The target was a bacterial GAF domain-containing protein.

Target sequence: MPVFVSDAKLGAEKRKVVETALKILAELVKADGCSFMMKHDDSDEIEIVTSGEESAEVAGKKLGIRVKVGERIAGRSAAEKKPFLIVGDISHNKNFTHLKKYEEISSGLSVPGIKNGKVVGVINAKKSTSKDILTQDNLDTAKIIADIIAAEF

Starting minibinder sequence: SDVVDANTPDGRLEMLALLKIIRKVKAGRLAPKSKRFRIVRRFKKWARRRFPDSKEFHRQLDRV

Computed backbone of the complex, before any changes:
Amino acid sequence: MPVFVSDAKLGAEKRKVVETALKILAELVKADGCSFMMKHDDSDEIEIVTSGEESAEVAGKKLGIRVKVGERIAGRSAAEKKPFLIVGDISHNKNFTHLKKYEEISSGLSVPGIKNGKVVGVINAKKSTSKDILTQDNLDTAKIIADIIAAEF
Amino acid sequence: SDVVDANTPDGRLEMLALLKIIRKVKAGRLAPKSKRFRIVRRFKKWARRRFPDSKEFHRQLDRV
């Protein structure tokens, strides 16, 4: 189970709902890491406000990282209002080139949380091992979780 | 550990968050009914393991 930390700007109740929803997701899909990126109303950016990683130190270093809408997989998920699943040969994927040392397959998902037709944020989950990869069923589960989180904002 | 003390403020917030999440999954329409029920069953099982000593929480889980 990843260790979760949240940005202090999340109130205690929102923090607990987001962290709990991501813990459930990580358990159900056996993710090595998860995050929630909040969409800002006053900019074209999403920001990591909750991170779950192997330690609180690693997770804490990810807080505050911003991605522009349309950039990377998470920003594309926000721009297109669509879930994305990346699975397969990481040797041909620029987003994973530093992980292709031994032909292990890594997988990742990004899914938008939508409320009233607007993107509230994006959730991400990853697996870094070749033994167990993220599936379409996992992506569908993540979409349900993303919309539950979005409803709290 | 997977077990949380139900008698702390943080434990109470987590139990409330779990009930809210499970109710929303069950009421949602984003996935087929059979998939939603499988997810709800797995969430309840995880929630019971996390708060094994709260009979009131287990009763609330059974009613969702």

All structures and effects on binding described here were computed, not measured.

## Round 1: Asp10

The first swap changed aspartate 10 to arginine in the binder's first helix. In the starting design, which served as the first template, Asp10 formed salt bridges with target Arg15 and Lys16.

The variant ranked far worse and was dropped. It could not be placed on the target reliably, so its contacts were unknown. A likely cause was the charge reversal, which would turn attraction to two basic residues into repulsion.

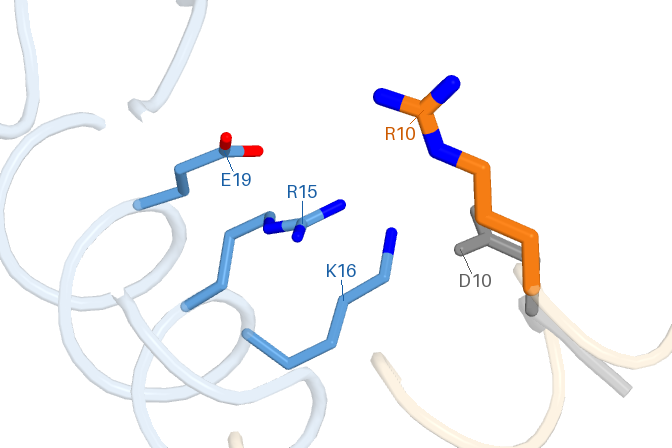
Aspartate 10 (gray) to arginine (orange), with target Arg15, Lys16 and Glu19 in blue. Dashes in these pictures mark polar contacts in a single prediction; the discussion ignores those that don't recur across predictions.

## Round 2: Leu18

Further along the first helix, binder Leu18 rested against target Thr20 and Ile24. This round changed leucine 18 to isoleucine.

Predicted affinity was higher, and the variant became the template. Ile18 only grazed Thr20 and no longer reached Ile24, so the contacts did not explain the gain. A side chain that branches closer to the backbone may simply have been easier to accommodate.

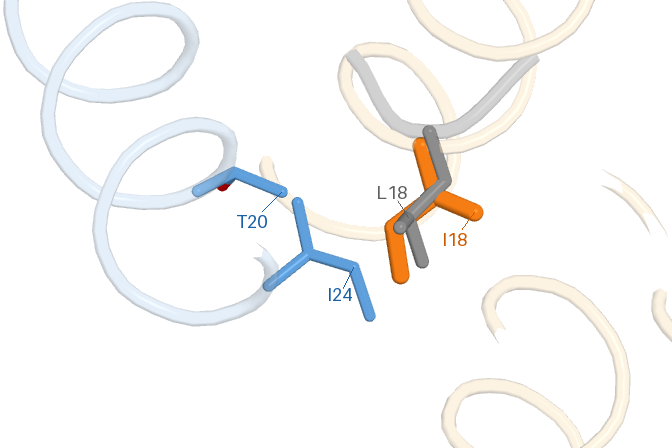
Leucine 18 to isoleucine, beside target Thr20 and Ile24.

## Round 3: Ile39

In the binder's second helix, the swap was isoleucine 39 to tryptophan. The isoleucine had lain against target Thr141.

This design ranked far worse than the template, so Ile39 stayed. Trp39 touched target Ile144 as well as Thr141, but the wider contact brought no benefit. Its rigid double ring was probably too bulky for the space between the helices.

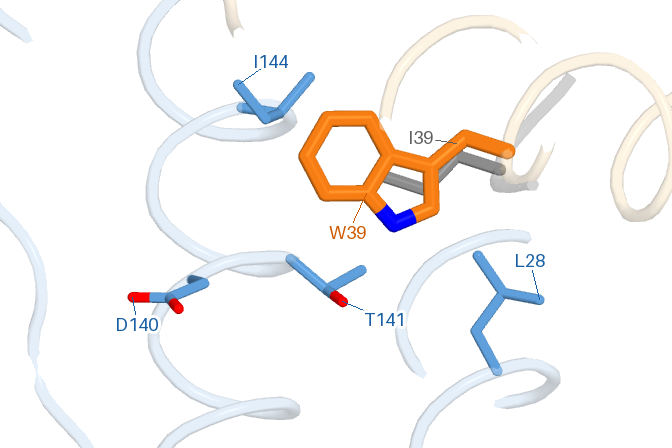
Isoleucine 39 to tryptophan, with target Leu28, Asp140, Thr141 and Ile144.

## Round 4: Ala17

Changing alanine 17 to methionine lengthened a first-helix side chain that sat against target Lys16, Val17 and Thr20.

Predicted affinity was lower, and alanine was retained. Met17 contacted target Val17, Thr20, Ala21 and Ile24, and the binder shifted. Binder Leu13 and Glu14 replaced Ile21 against Thr20, while binder Asp2 approached the like-charged target Glu27. Salt bridges from binder Glu14 to target Lys23 and from binder Lys20 to target Glu152 were lost. The small alanine apparently let the helix sit in a way that methionine obstructed.

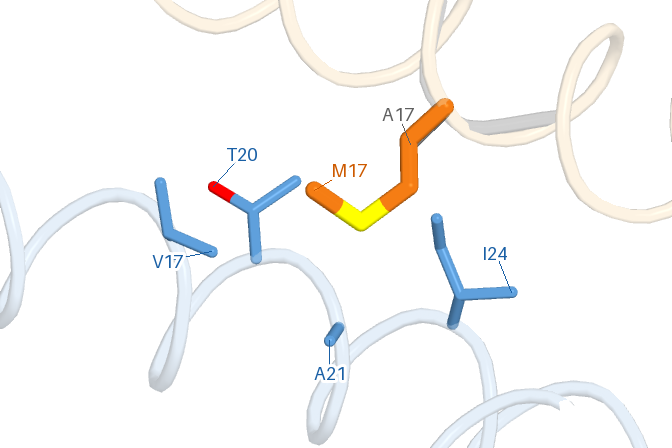
Alanine 17 to methionine, with the old binder overlaid on the new pose beside target Val17, Thr20, Ala21 and Ile24.

## Round 5: Asp10

This round changed aspartate 10 to glutamine, placing a neutral amide where the binder had paired with target Arg15 and Lys16.

The result ranked far worse and was set aside. Gln10 made only marginal contact with Lys16, the salt bridges disappeared, and binder Ala17 lost touch with target Val17. Polarity alone seemed a poor substitute for negative charge at this basic patch.

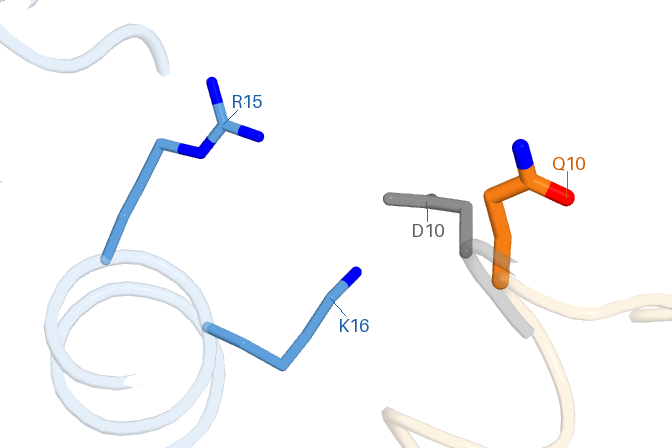
Aspartate 10 to glutamine, near target Arg15 and Lys16.

## Round 6: Asp2

Binder Asp2 lay in the N-terminal loop and had no consistent partner on the target. The swap was aspartate 2 to valine.

Valine ranked worse, leaving the template unchanged. It did not engage the target either, so the interface offered no explanation. A hydrophobic residue may have been less suited to a loop that was probably exposed to water.

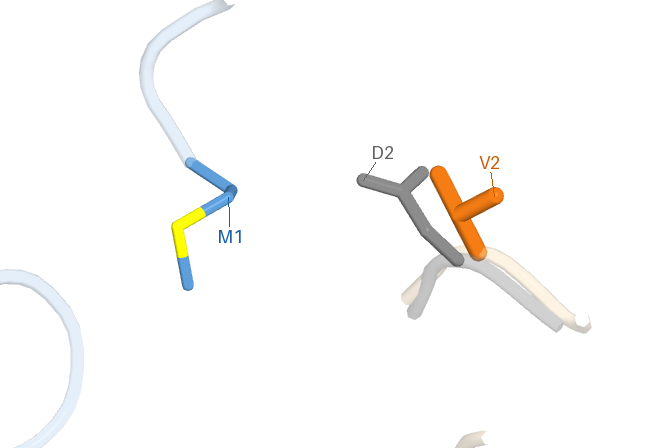
Aspartate 2 to valine, with target Met1.

## Round 7: Lys24

Late in the binder's first helix, Lys24 leaned on target Ile148 and formed a salt bridge with Glu152. This round changed lysine 24 to arginine.

The variant ranked better and was adopted as the template. Arg24 kept both interactions, added a hydrogen bond to the Ile148 backbone, and lay against target Ala151 and Glu152. Elsewhere, binder Lys35 and Arg38 lost salt bridges to target Asp140 and Asp137, respectively. The broad, flat end of arginine may have fitted this surface better than the amine of lysine.

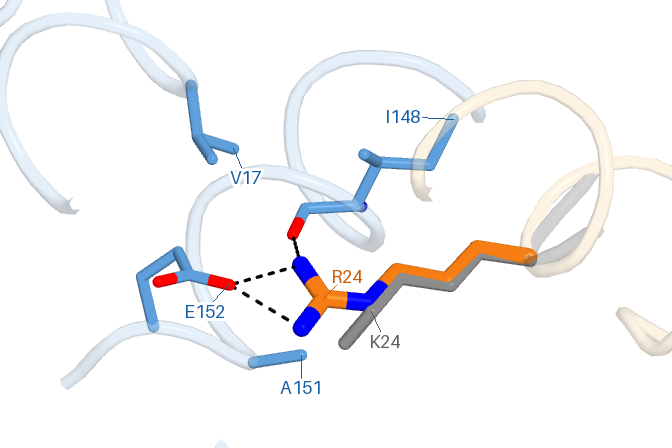
Lysine 24 to arginine, with target Val17, Ile148, Ala151 and Glu152.

## Round 8: Lys35

The second helix received the swap of lysine 35 to arginine. The lysine had formed a salt bridge with target Asp137, hydrogen-bonded to Thr141, and touched Asp140 and Ile144.

Predicted affinity was essentially unchanged, and Lys35 was kept. Arg35 bridged to both aspartates and bonded to the Asp137 backbone, while binder Arg38 regained its salt bridge with Asp137. The Thr141 bond was lost, however, so one set of polar interactions may have been traded for another of similar value.

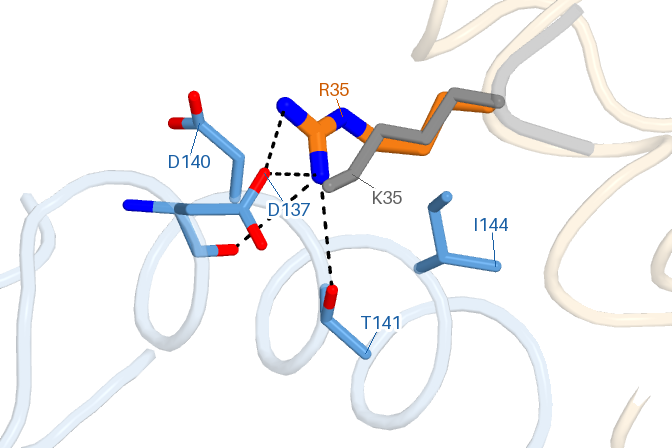
Lysine 35 to arginine, among target Asp137, Asp140, Thr141 and Ile144.

## Round 9: Ser1

Changing serine 1 to tyrosine altered the binder's first residue, which made no lasting contact with the target.

The design ranked worse and was not carried forward. Tyr1 also found no stable partner, although binder Lys20 gained a salt bridge with target Glu13. These contacts did not account for the decline.

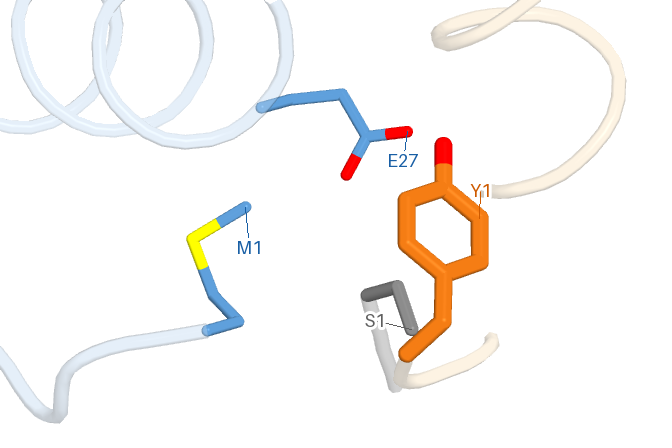
Serine 1 to tyrosine, with target Met1 and Glu27.

## Round 10: Gly28

In the loop between the binder's helices, Gly28 had no regular contact with the target. The swap was glycine 28 to serine.

This gave a higher predicted affinity, and Ser28 entered the template. The serine just brushed target Ile144, against which binder Leu30 now settled in place of Val25. Binder Arg24 lost its contact with target Ala151. Because serine is less flexible than glycine, the benefit may have come from a steadier loop that positioned Leu30.

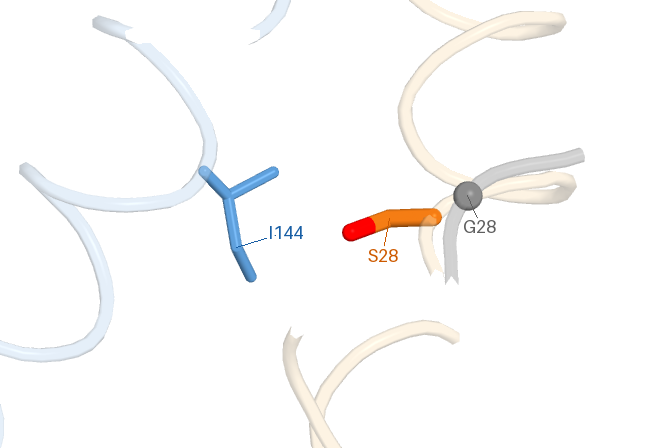
Glycine 28 to serine, near target Ile144.

## Round 11: Leu16

This round changed leucine 16 to lysine, at a position in the binder's first helix that had not consistently touched the target.

The variant ranked about level with the template, which kept Leu16. The new lysine formed a salt bridge with target Glu13. Such a pair at the rim of an interface competes with water, which may explain why it added so little.

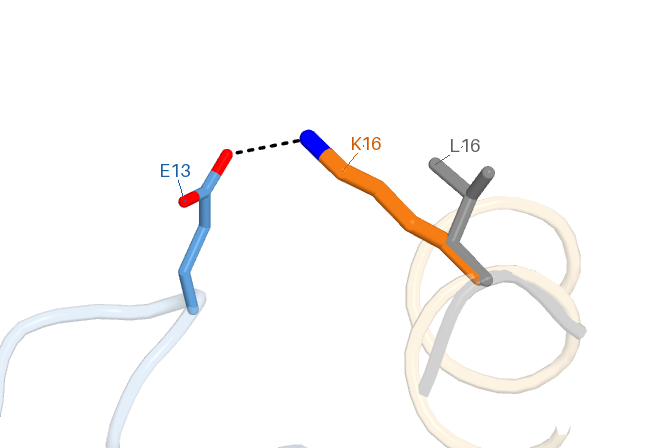
Binder leucine 16 to lysine, with target Glu13.

## Round 12: Asp10

Binder Asp10 still held its salt bridges with target Arg15 and Lys16. The swap this time was aspartate 10 to leucine.

Predicted affinity was lower, so the aspartate remained. Leu10 made only glancing contact with Lys16 and could form no salt bridge. Basic, neutral polar and hydrophobic replacements had each ranked below their templates, which pointed to the negative charge as the important feature.

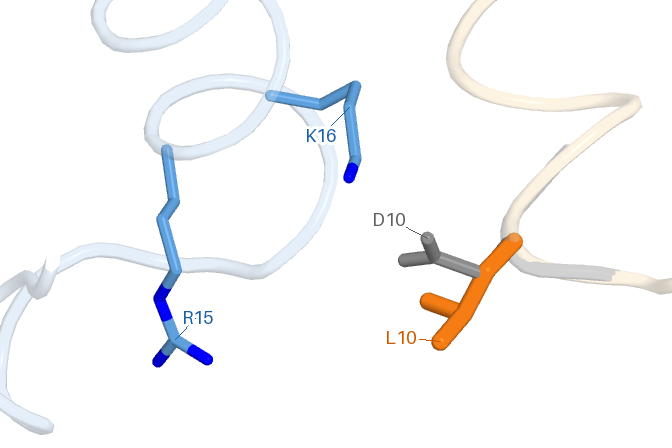
Aspartate 10 to leucine, beside target Arg15 and Lys16.

## Round 13: Trp46

On the binder's second helix, Trp46 covered target Lys23, Ile24 and Glu27. This round changed tryptophan 46 to phenylalanine.

The ranking hardly moved, and Trp46 was retained. Phe46 stayed against Ile24 and Glu27, gave up Lys23 and picked up target Met1. Either aromatic side chain seemed able to cover this patch adequately.

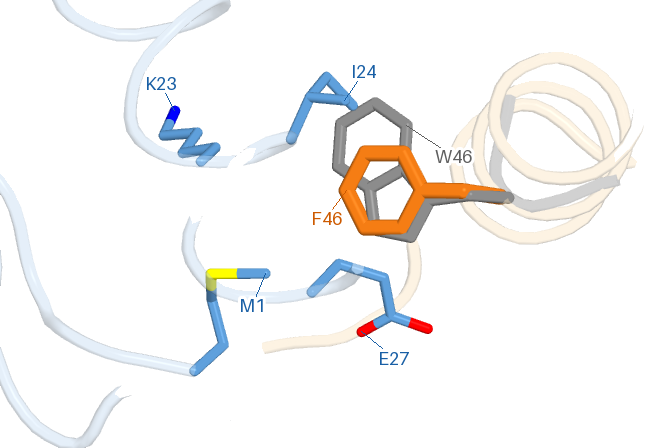
Tryptophan 46 to phenylalanine, with target Met1, Lys23, Ile24 and Glu27.

## Round 14: Arg29

The swap of arginine 29 to lysine fell in the binder's connecting loop, where the arginine had no persistent partner on the target.

Predicted affinity stayed about the same, and the template was left as it was. Lys29 likewise stayed clear of the target, consistent with a neutral exchange of basic residues outside the interface.

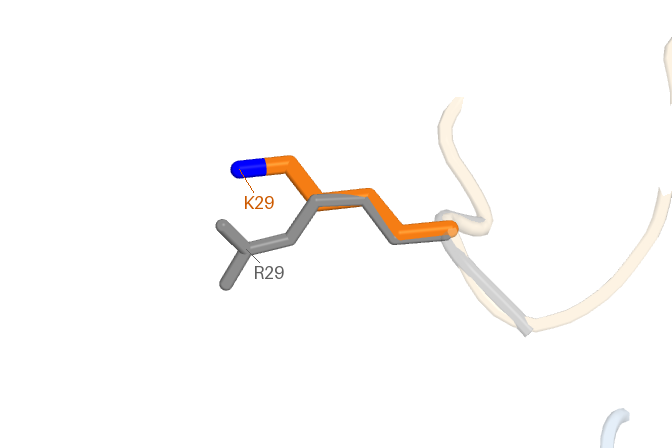
Arginine 29 to lysine, with no target residue near enough to show.

## Round 15: Arg24

Binder Arg24 lay on target Ile148, hydrogen-bonded to its backbone and paired with target Glu152. This round changed arginine 24 to histidine.

The two designs ranked about equally, and Arg24 stayed. His24 kept only the packing against Ile148, suggesting that neither the salt bridge nor the hydrogen bond was essential. Arginine and histidine both offer a flat group that lysine lacks, which may be what this site favored.

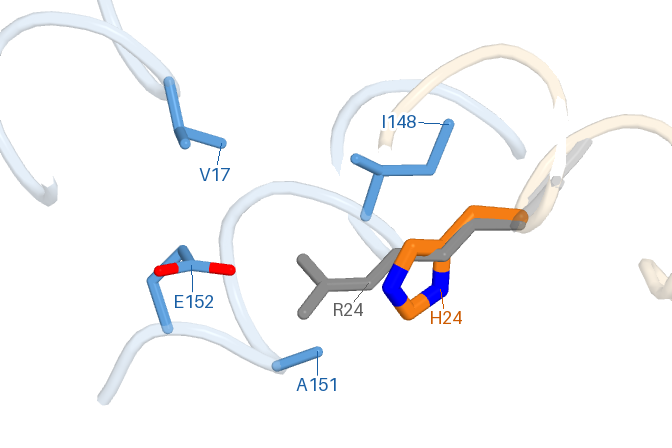
Arginine 24 to histidine, with target Val17, Ile148, Ala151 and Glu152.

## Round 16: Phe43

Changing phenylalanine 43 to isoleucine removed an aromatic ring from the binder's second helix. In the template, that ring touched target Ile24.

The variant ranked better and replaced the template. Ile43 preserved the contact, and binder Ile21 now also reached target Ile24. The smaller side chain probably left room for the neighboring hydrophobic residues to fit together more closely.

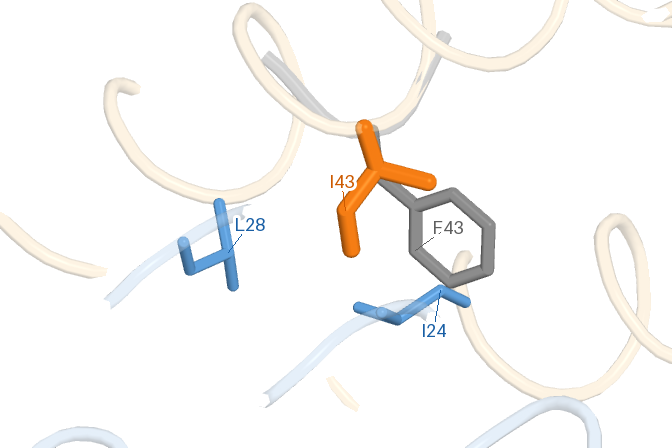
Phenylalanine 43 to isoleucine, beside target Ile24 and Leu28.

## Round 17: Ile43

At the same position, the next swap was isoleucine 43 to threonine. The isoleucine had rested on target Ile24.

Predicted affinity showed no clear change, so Ile43 was kept. Thr43 still met Ile24, and binder Ile39 gained contact with target Thr141. Threonine is polar but branches like isoleucine, suggesting that compact shape mattered more here than hydrophobicity.

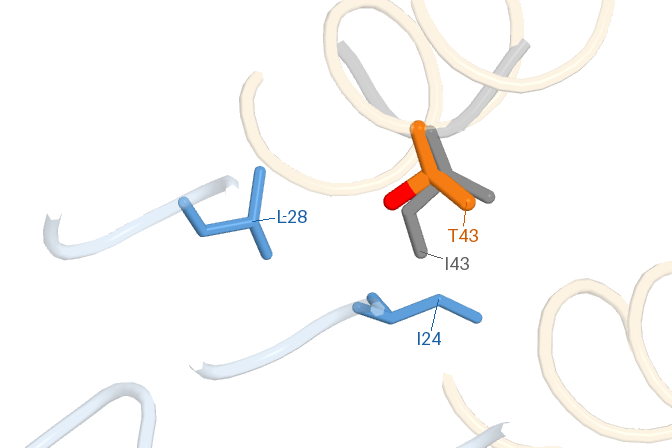
Isoleucine 43 to threonine, with target Ile24 and Leu28.

## The best design and what the predictions favored

The best design came from round 16 and ranked far better than the start. It carried four swaps: leucine 18 to isoleucine, lysine 24 to arginine, glycine 28 to serine and phenylalanine 43 to isoleucine. Its interface was predicted with confidence.

Final sequence: SDVVDANTPDGRLEMLAILKIIRRVKASRLAPKSKRFRIVRRIKKWARRRFPDSKEFHRQLDRV

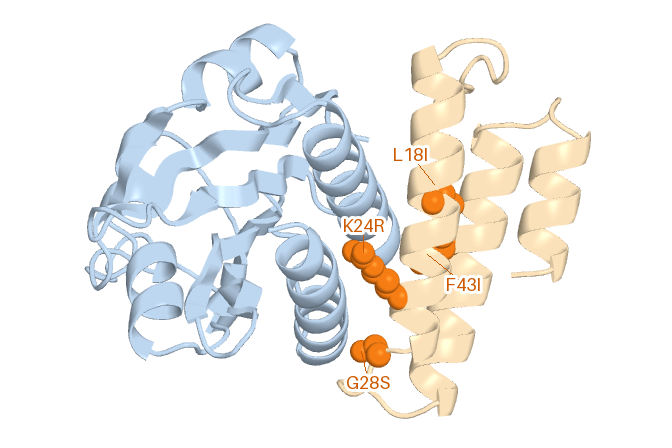
The final complex, with the target in pale blue, the binder in pale orange and the side chains that differ from the start as orange spheres.

The predictions favored a closely fitting hydrophobic center. Binder Ala17, Ile21 and Ile43 together covered target Val17, Thr20, Ala21, Ile24 and Ile148, flanked by binder Leu30 on target Ile144 and binder Trp46 over target Ile24 and Glu27. The preferred side chains were a small one at binder position 17, isoleucine at 18 and 39, and a compact, branched one at 43. Tryptophan or phenylalanine served at 46, arginine or histidine served at 24, and serine ranked above glycine at 28.

Around this center, the clearest preference was for a negative charge at binder position 10, facing target Arg15 and Lys16 and paired with Lys16 in the final model. Either lysine or arginine at binder position 35 suited target Asp137 and Asp140, although extra salt bridges alone did not raise predicted affinity. The predictions argued against removing the acid at position 10, adding bulk at 17 or 39, or placing more hydrophobic residues at the binder's N-terminus.